# Mutating a nanobody against an AsnC family protein

The target is an AsnC family protein from Palleronia: MMNCVFIHLRCRPGSTYRVADALALKELHSELYSTSGDWDLLMKVYIPEGQDVGRFINDNFLDIEDIERSLTTLTFKAF

Starting nanobody, numbered sequentially along its chain: QVQLQESGGGLVQAGGSLRLSCAASGNDFELYIMGWYRQAPGKERELVASIGGFGPTKYADSVKGRFTISRDNAKNTVYLQMNSLKPEDTAVYYCAARPSFPPGFRIGPGQPYGYWGQGTQVTVSS

Modelled complex:
Amino acid sequence: MMNCVFIHLRCRPGSTYRVADALALKELHSELYSTSGDWDLLMKVYIPEGQDVGRFINDNFLDIEDIERSLTTLTFKAF
Amino acid sequence: QVQLQESGGGLVQAGGSLRLSCAASGNDFELYIMGWYRQAPGKERELVASIGGFGPTKYADSVKGRFTISRDNAKNTVYLQMNSLKPEDTAVYYCAARPSFPPGFRIGPGQPYGYWGQGTQVTVSS
């Protein structure tokens, strides 16, 4: 079973498509959107049950240097 | 529709270099992720390197520091520069393409490359 998390990303100005490209190369997210407001991208990720969510994110996404800030939202139940 | 044609394969001694090229037909080349895969006899096809239209790259651990992927969007061509070649690099090398941002932008586990070249043989002698 998979746990669903949402990750907001703020990118260096002008780099959003480059970040989106880098994320697409990883092939780990199920959905990725550009968004208005304080964040540039919203990413939906399914993480295998039993994996440490923080470690998974650190190991797979933090090497993208144009990401300035991220915010991860855990989910508990889909209705 | 995308058609891919590889070139640049051949026989080379260990420690040598080769440069593979892959010419792509079709429009909007920059909207595709391009990749190089390889397959040795009796083994599964494995990713060697991939490159997004906007520059990001990814490499297999076994080739980091030795291989460099690049692309020329004006020429619709992707390259693989292979330095410090080893006998273990012997394989058929395939060029592959998939859209960076498919409609609906849903990428599930195992999203396949949609387009593949015919392959080019690279043989590294000891």

Every structure and outcome described here comes from computer prediction, and none has been measured.

## Mutant 1

What happens when the nanobody takes Ser50 to Ile in CDR2, with Phe101 to Tyr and Gln111 to Asn in CDR3? The starting design is the current lead, and it has no reliable placement on the target, so its contacts are unknown.

Prediction: Binding is expected to be weaker. The mutant cannot be placed either, so no contact explains the drop.

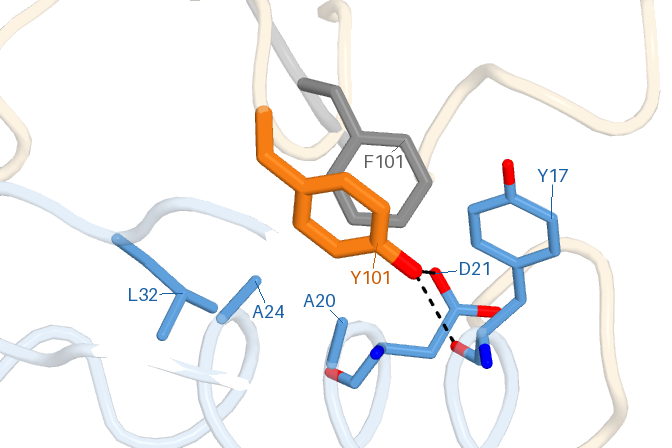
Binder Phe101 to Tyr, with the old side chain gray, the new one orange and target residues, including Tyr17, Ala20 and Asp21, blue. Throughout, dashed lines are the polar contacts of just the one model drawn; the text counts only contacts that most of the models share.

## Mutant 2

How does the binder respond to Gly53 to Lys, Phe54 to Tyr and Pro56 to Leu, all in CDR2?

Prediction: The mutant scores below the current lead, and its position is uncertain. Replacing both a flexible glycine and a rigid proline may alter the loop's shape.

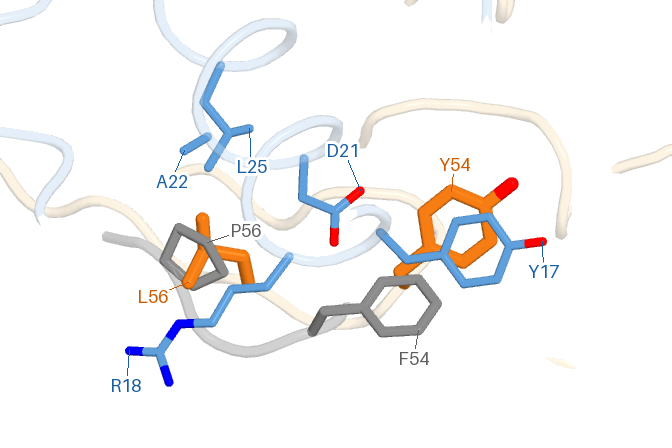
Binder Pro56 to Leu and Phe54 to Tyr, with target Tyr17, Arg18 and Asp21.

## Mutant 3

What comes of pairing binder Thr57 to Glu in CDR2 with Phe105 to Ile in CDR3?

Prediction: Predicted affinity is about the same, and the current lead stays. Adding a negative charge while removing a ring leaves the interface unresolved.

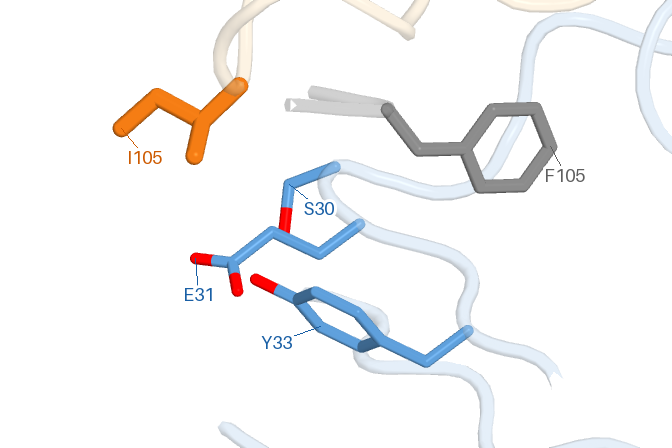
Binder Phe105 to Ile, with target Ser30, Glu31 and Tyr33.

## Mutant 4

What if the binder's CDR2 takes Gly53 to Asn and Phe54 to Leu, while CDR3 takes Ser100 to Trp?

Prediction: This mutant is predicted to bind more weakly. Tryptophan needs much more room than serine, but there is no dependable structure to show a clash.

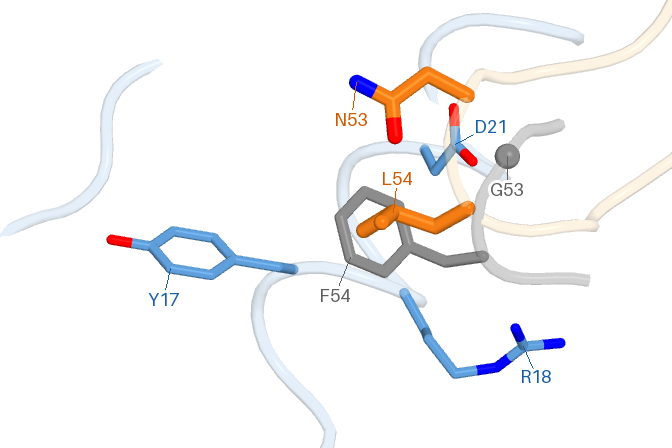
Binder Phe54 to Leu and Gly53 to Asn, with target Tyr17, Arg18 and Asp21.

## Mutant 5

How do Gly52 to Phe in CDR2, plus Ser100 to Glu and Tyr113 to Phe in CDR3, affect the binder?

Prediction: Predicted binding is weaker. Two small residues become much larger, though with the complex still undefined, the cause is unknown.

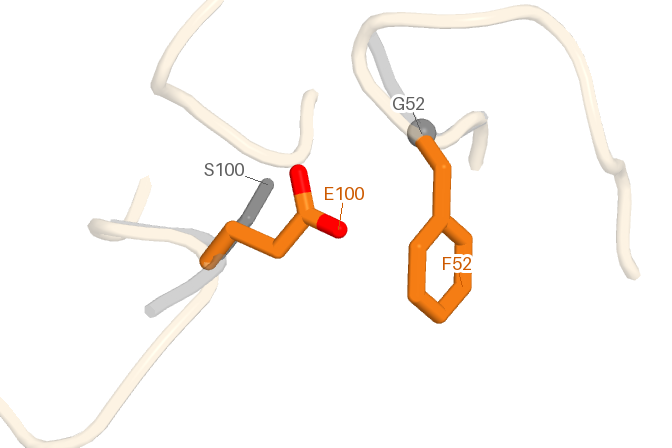
Binder Gly52 to Phe and Ser100 to Glu, with no target residue near enough to draw.

## Mutant 6

What follows from binder Ile51 to Phe in CDR2 together with Ser100 to Asp in CDR3?

Prediction: The pair scores below the current lead. No trustworthy contacts show whether the new ring or the new charge is responsible.

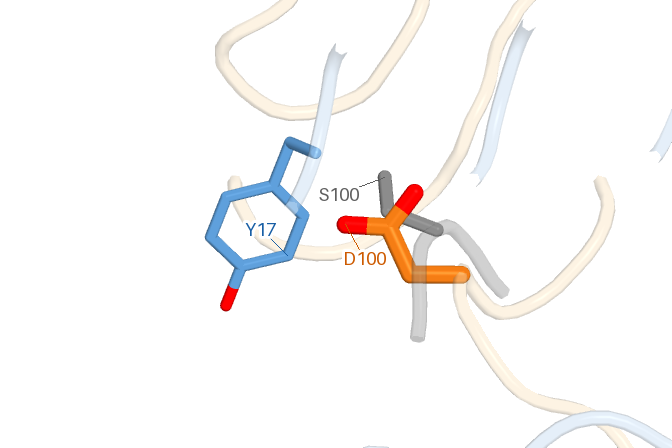
Binder Ser100 to Asp, with target Tyr17.

## Mutant 7

What about binder Ile51 to Tyr in CDR2, combined with Phe101 to Met in CDR3?

Prediction: Predicted affinity is lower. One loop gains an aromatic ring and the other trades one for a flexible chain, but the modelled complex is too uncertain to supply a reason.

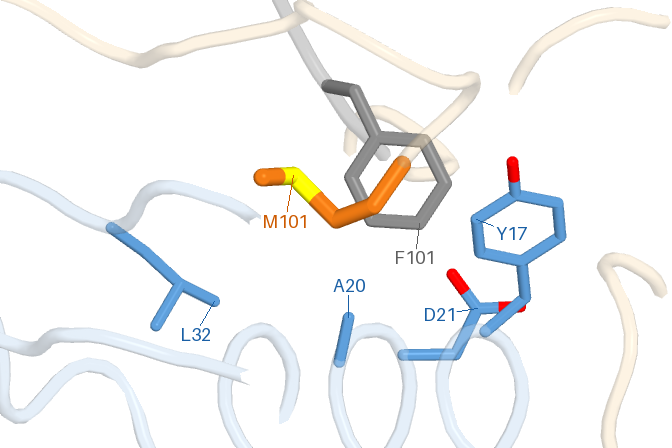
Binder Phe101 to Met, with target Tyr17, Ala20, Asp21 and Leu32.

## Mutant 8

How does the binder fare with Gly52 to Pro in CDR2, and Arg106 to Ser and Ile107 to Leu in CDR3?

Prediction: It is predicted to bind more weakly and still finds no settled position. Proline restricts a backbone that glycine leaves free, which could contribute.

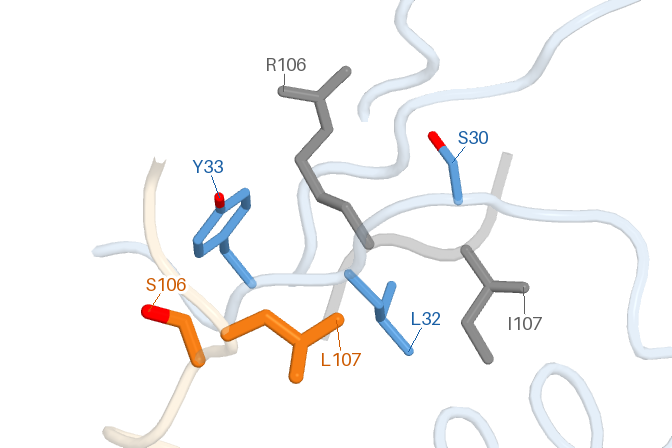
Binder Arg106 to Ser and Ile107 to Leu, with target Ser30, Leu32 and Tyr33.

## Mutant 9

What is the effect of binder Pro56 to Phe in CDR2 with Arg98 to Val in CDR3?

Prediction: Computed affinity is lower than the current lead's. The loops become more hydrophobic and lose a positive charge, but no clear interface emerges to explain the result.

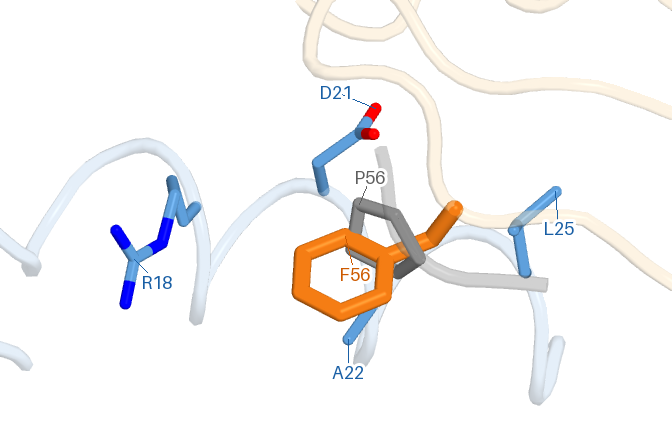
Binder Pro56 to Phe, with target Arg18, Asp21, Ala22 and Leu25.

## Mutant 10

What happens with Phe54 to Met and Pro56 to Glu, both in the binder's CDR2?

Prediction: Predicted binding is essentially unchanged, and neither mutation is kept. Since neither design is reliably placed, the tie says little about what these positions prefer.

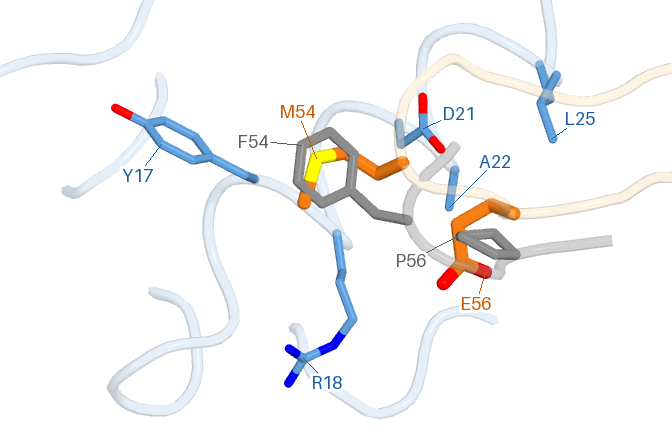
Binder Pro56 to Glu and Phe54 to Met, with target Tyr17, Arg18 and Asp21.

## Mutant 11

What do two added hydroxyl groups do, through binder Phe54 to Tyr in CDR2 and Phe105 to Tyr in CDR3?

Prediction: The mutant scores about level with the current lead and is set aside. Tyrosine can form hydrogen bonds, but no partner can be assigned here.

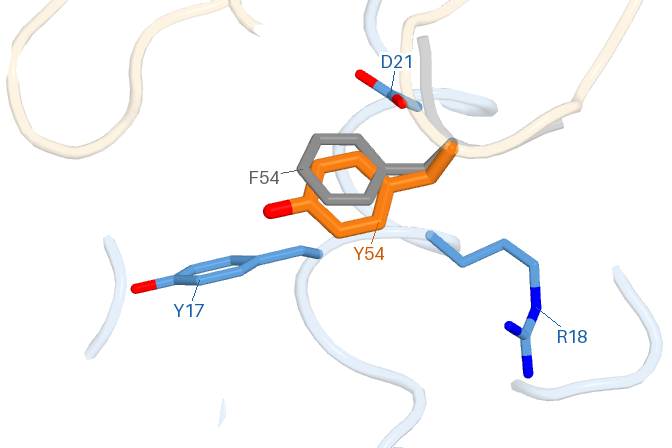
Binder Phe54 to Tyr, with target Tyr17, Arg18 and Asp21.

## Mutant 12

How does a binder carrying Pro56 to Ser in CDR2 and Phe101 to Trp in CDR3 compare?

Prediction: Predicted affinity hardly moves, so the starting design remains the current lead. A freer backbone and a larger ring leave the binding geometry undetermined.

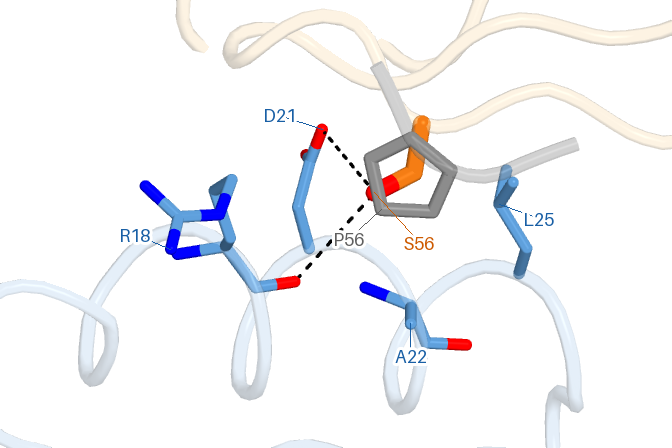
Binder Pro56 to Ser, with target Arg18, Asp21, Ala22 and Leu25.

## Mutant 13

What results from binder Lys58 to Leu in CDR2, with Arg106 to Gly and Gly108 to Phe in CDR3? None of the old residues has known contacts.

Prediction: The mutant is predicted to bind more tightly and becomes the current lead, now with a defined position on the target. Binder Leu58 rests against target Leu25 on a helix, and binder Phe108 lies against target Glu27 and His29 in a loop. Backbone-to-backbone hydrogen bonds join binder Gly106 to target Leu32 and binder Phe108 to target Ser30.

Leucine probably suits a hydrophobic neighbor better than charged lysine does, and glycine may let CDR3 approach the target's strand. The three contributions cannot be separated.

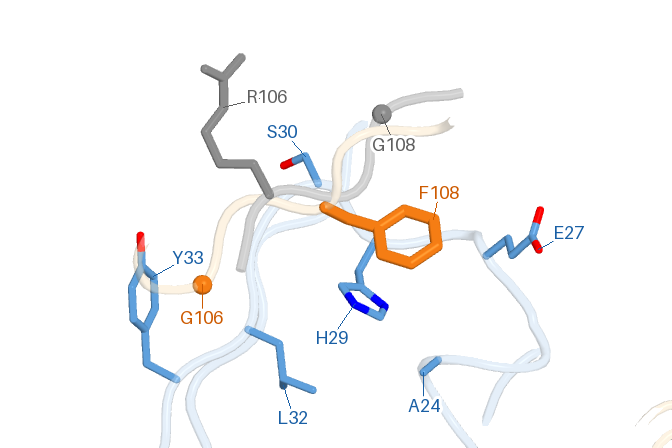
Binder Arg106 to Gly and Gly108 to Phe, with target Glu27, His29, Ser30 and Leu32.

## Mutant 14

What do binder Ile51 to Leu in CDR2 and Ile107 to Trp in CDR3 bring? In the current lead, Ile51 only grazes target Leu25, while Ile107 sits against target Glu31.

Prediction: Predicted binding is weaker, and the nanobody loses its defined placement. Tryptophan may be too bulky beside the target's strand, or leucine's different branching may disturb CDR2.

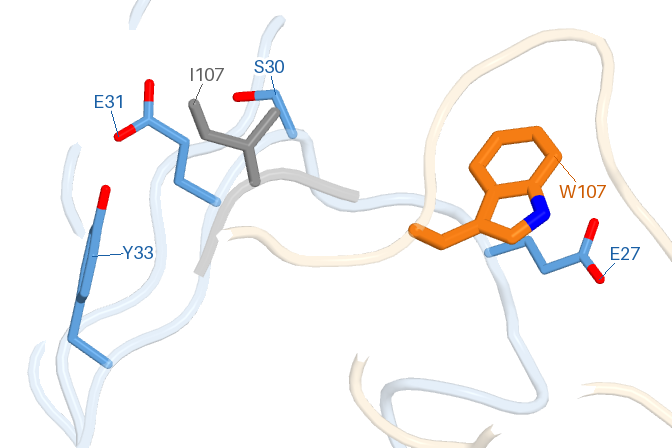
Binder Ile107 to Trp, with target Glu27, Ser30, Glu31 and Tyr33.

## Mutant 15

What if the binder's CDR2 takes Gly52 to Arg and Gly55 to Glu? Both glycines lightly brush target Asp21, and Gly52 also just reaches target Leu25.

Prediction: The mutant scores far below the current lead and can no longer be placed reliably. Long, charged side chains may not fit so near the helix, and the glutamate could repel target Asp21. The loop may also need glycine's flexibility.

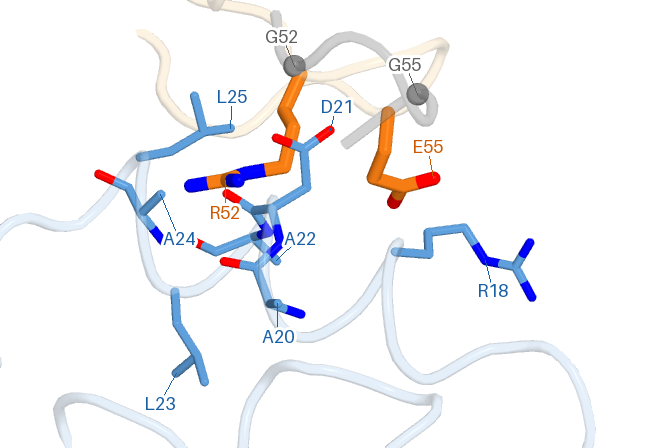
Binder Gly52 to Arg and Gly55 to Glu, with target Arg18, Asp21, Ala24 and Leu25.

## Mutant 16

How do Phe101 to Ile and Gly110 to Leu in CDR3 affect the binder? Phe101 lies against target Ala20 and Asp21, whereas Gly110 has no consistent partner.

Prediction: Predicted affinity is higher, and both mutations join the current lead. Binder Ile101 meets target Tyr17, and binder Leu110 covers target Ala24, Glu27 and His29.

Their neighbors rearrange too. Binder Ile107 gains contact with target Tyr33, while binder Phe108 leaves target Glu27 for target Leu32, both touching it and pairing with its backbone. Hydrogen bonds from the backbones of binder Phe105 and Gly106, to target Tyr33 and Leu32 respectively, are lost. The gain may come from leucine filling unused space, from the resettled loop, or from both.

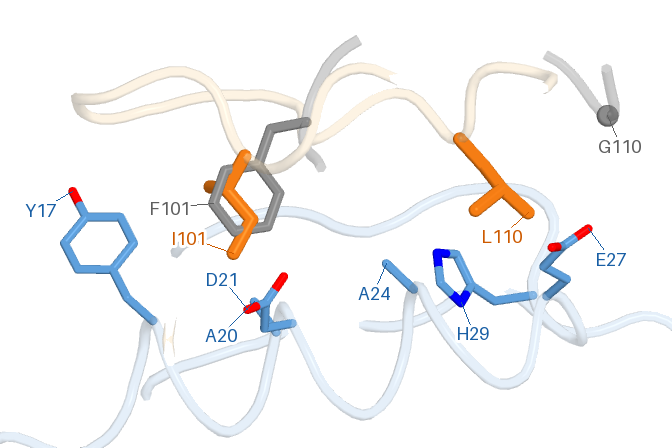
Binder Phe101 to Ile and Gly110 to Leu, with target Tyr17, Ala24, Glu27 and His29.

## Mutant 17

What comes of binder Ser50 to Met in CDR2 and Ser100 to Lys in CDR3? Ser50 makes only glancing contact with target Leu25, and Ser100 forms a hydrogen bond with target Asp21.

Prediction: The mutant is predicted to bind far more weakly. Binder Met50 does settle against target Leu25, and binder Lys100 forms a salt bridge with target Asp21 while touching target Ala20 and Ala24. However, the nanobody shifts. Its Ile33 reaches target Asp21, its Ile107 leaves target Tyr33, and its Phe108 loses both packing and backbone pairing with target Leu32.

The longer side chains seem to gain helix contacts at the expense of more valuable strand contacts.

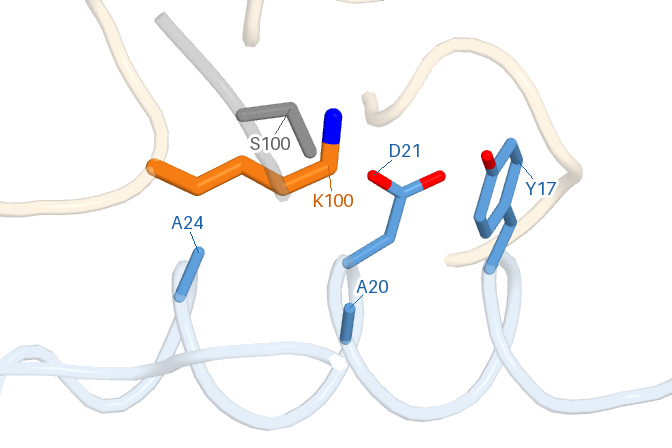
Binder Ser100 to Lys, with target Tyr17, Ala20, Asp21 and Ala24.

## Mutant 18

What happens with Ser100 to Gly and Ile107 to Phe in the binder's CDR3? In the current lead, Ser100 has its hydrogen bond to target Asp21, and Ile107 leans on target Tyr33.

Prediction: Predicted binding is far stronger, making this the current lead. Binder Gly100 has no persistent target contact, while binder Phe107 spans target Glu31 and Tyr33.

Alternate residues of a strand point the same way, and a flat ring plausibly covers this pair better than isoleucine does. Glycine may also help the loop settle. Neither mutation is tested alone, but the serine's hydrogen bond appears dispensable in this combination.

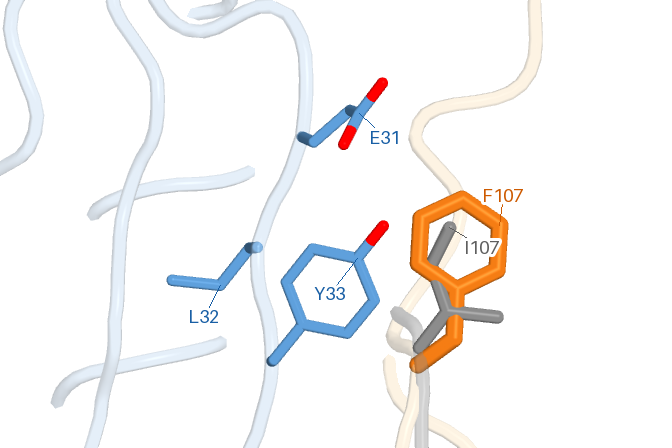
Binder Ile107 to Phe, with target Glu31, Leu32 and Tyr33.

## Mutant 19

How does the binder respond to Ser50 to Thr in CDR2, with Phe107 to Trp and Phe108 to Asn in CDR3? Ser50 skims target Leu25, and Phe107 covers target Glu31 and Tyr33. Phe108 nestles among target Tyr17, Ala20, Leu32, Ser34 and Leu41, and pairs with the Leu32 backbone.

Prediction: Predicted affinity is far lower, and no dependable placement remains. Small, polar asparagine is probably a poor substitute for a ring in this largely hydrophobic site. Tryptophan at 107 may contribute, as it also accompanies the loss in mutant 14, and threonine cannot be ruled out.

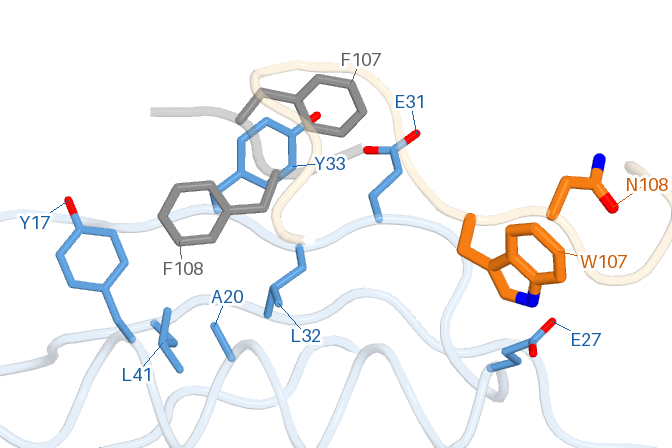
Binder Phe108 to Asn and Phe107 to Trp, with target Tyr17, Glu31, Leu32, Tyr33 and Leu41.

## What does this target want from a binder?

The best design is mutant 18, which scores far above the start and has a confidently predicted interface. It carries Lys58 to Leu, Ser100 to Gly, Phe101 to Ile, Arg106 to Gly, Ile107 to Phe, Gly108 to Phe and Gly110 to Leu.

Its sequence is: QVQLQESGGGLVQAGGSLRLSCAASGNDFELYIMGWYRQAPGKERELVASIGGFGPTLYADSVKGRFTISRDNAKNTVYLQMNSLKPEDTAVYYCAARPGIPPGFGFFPLQPYGYWGQGTQVTVSS

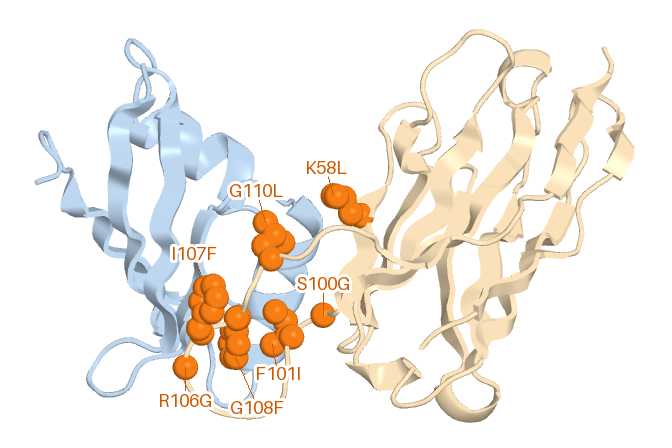
The whole final complex, with the target pale blue, the binder pale orange and side chains that differ from the start as orange spheres.

The predictions favor a CDR3 that combines hydrophobic packing with backbone hydrogen bonds along the target's strand. Binder Phe108 sets an aromatic ring between helix and strands, and Phe107 lays another across target Glu31 and Tyr33. The backbones of binder Gly106 and Phe108 pair with target Ser34 and Leu32. Aliphatic side chains cover the helix and adjoining loop: binder Ile101 on target Tyr17, Ala20 and Asp21, binder Leu110 on target Ala24, Glu27 and His29, and binder Ile33 and Leu58 on target Leu25.

Residues kept from the start meet the target's charges. Binder Arg98 forms a salt bridge with target Glu27, the backbones of binder Gly53 and Phe54 hydrogen-bond to target Asp21, and binder Phe54 and Pro56 lie against target Arg18.

Because the mutations come in groups, each warning is an inference. The predictions favor keeping binder positions 50, 52, 55 and 100 small, and avoiding tryptophan at 107, a small polar residue at 108, and new helix contacts that cost CDR3 its hold on the strand.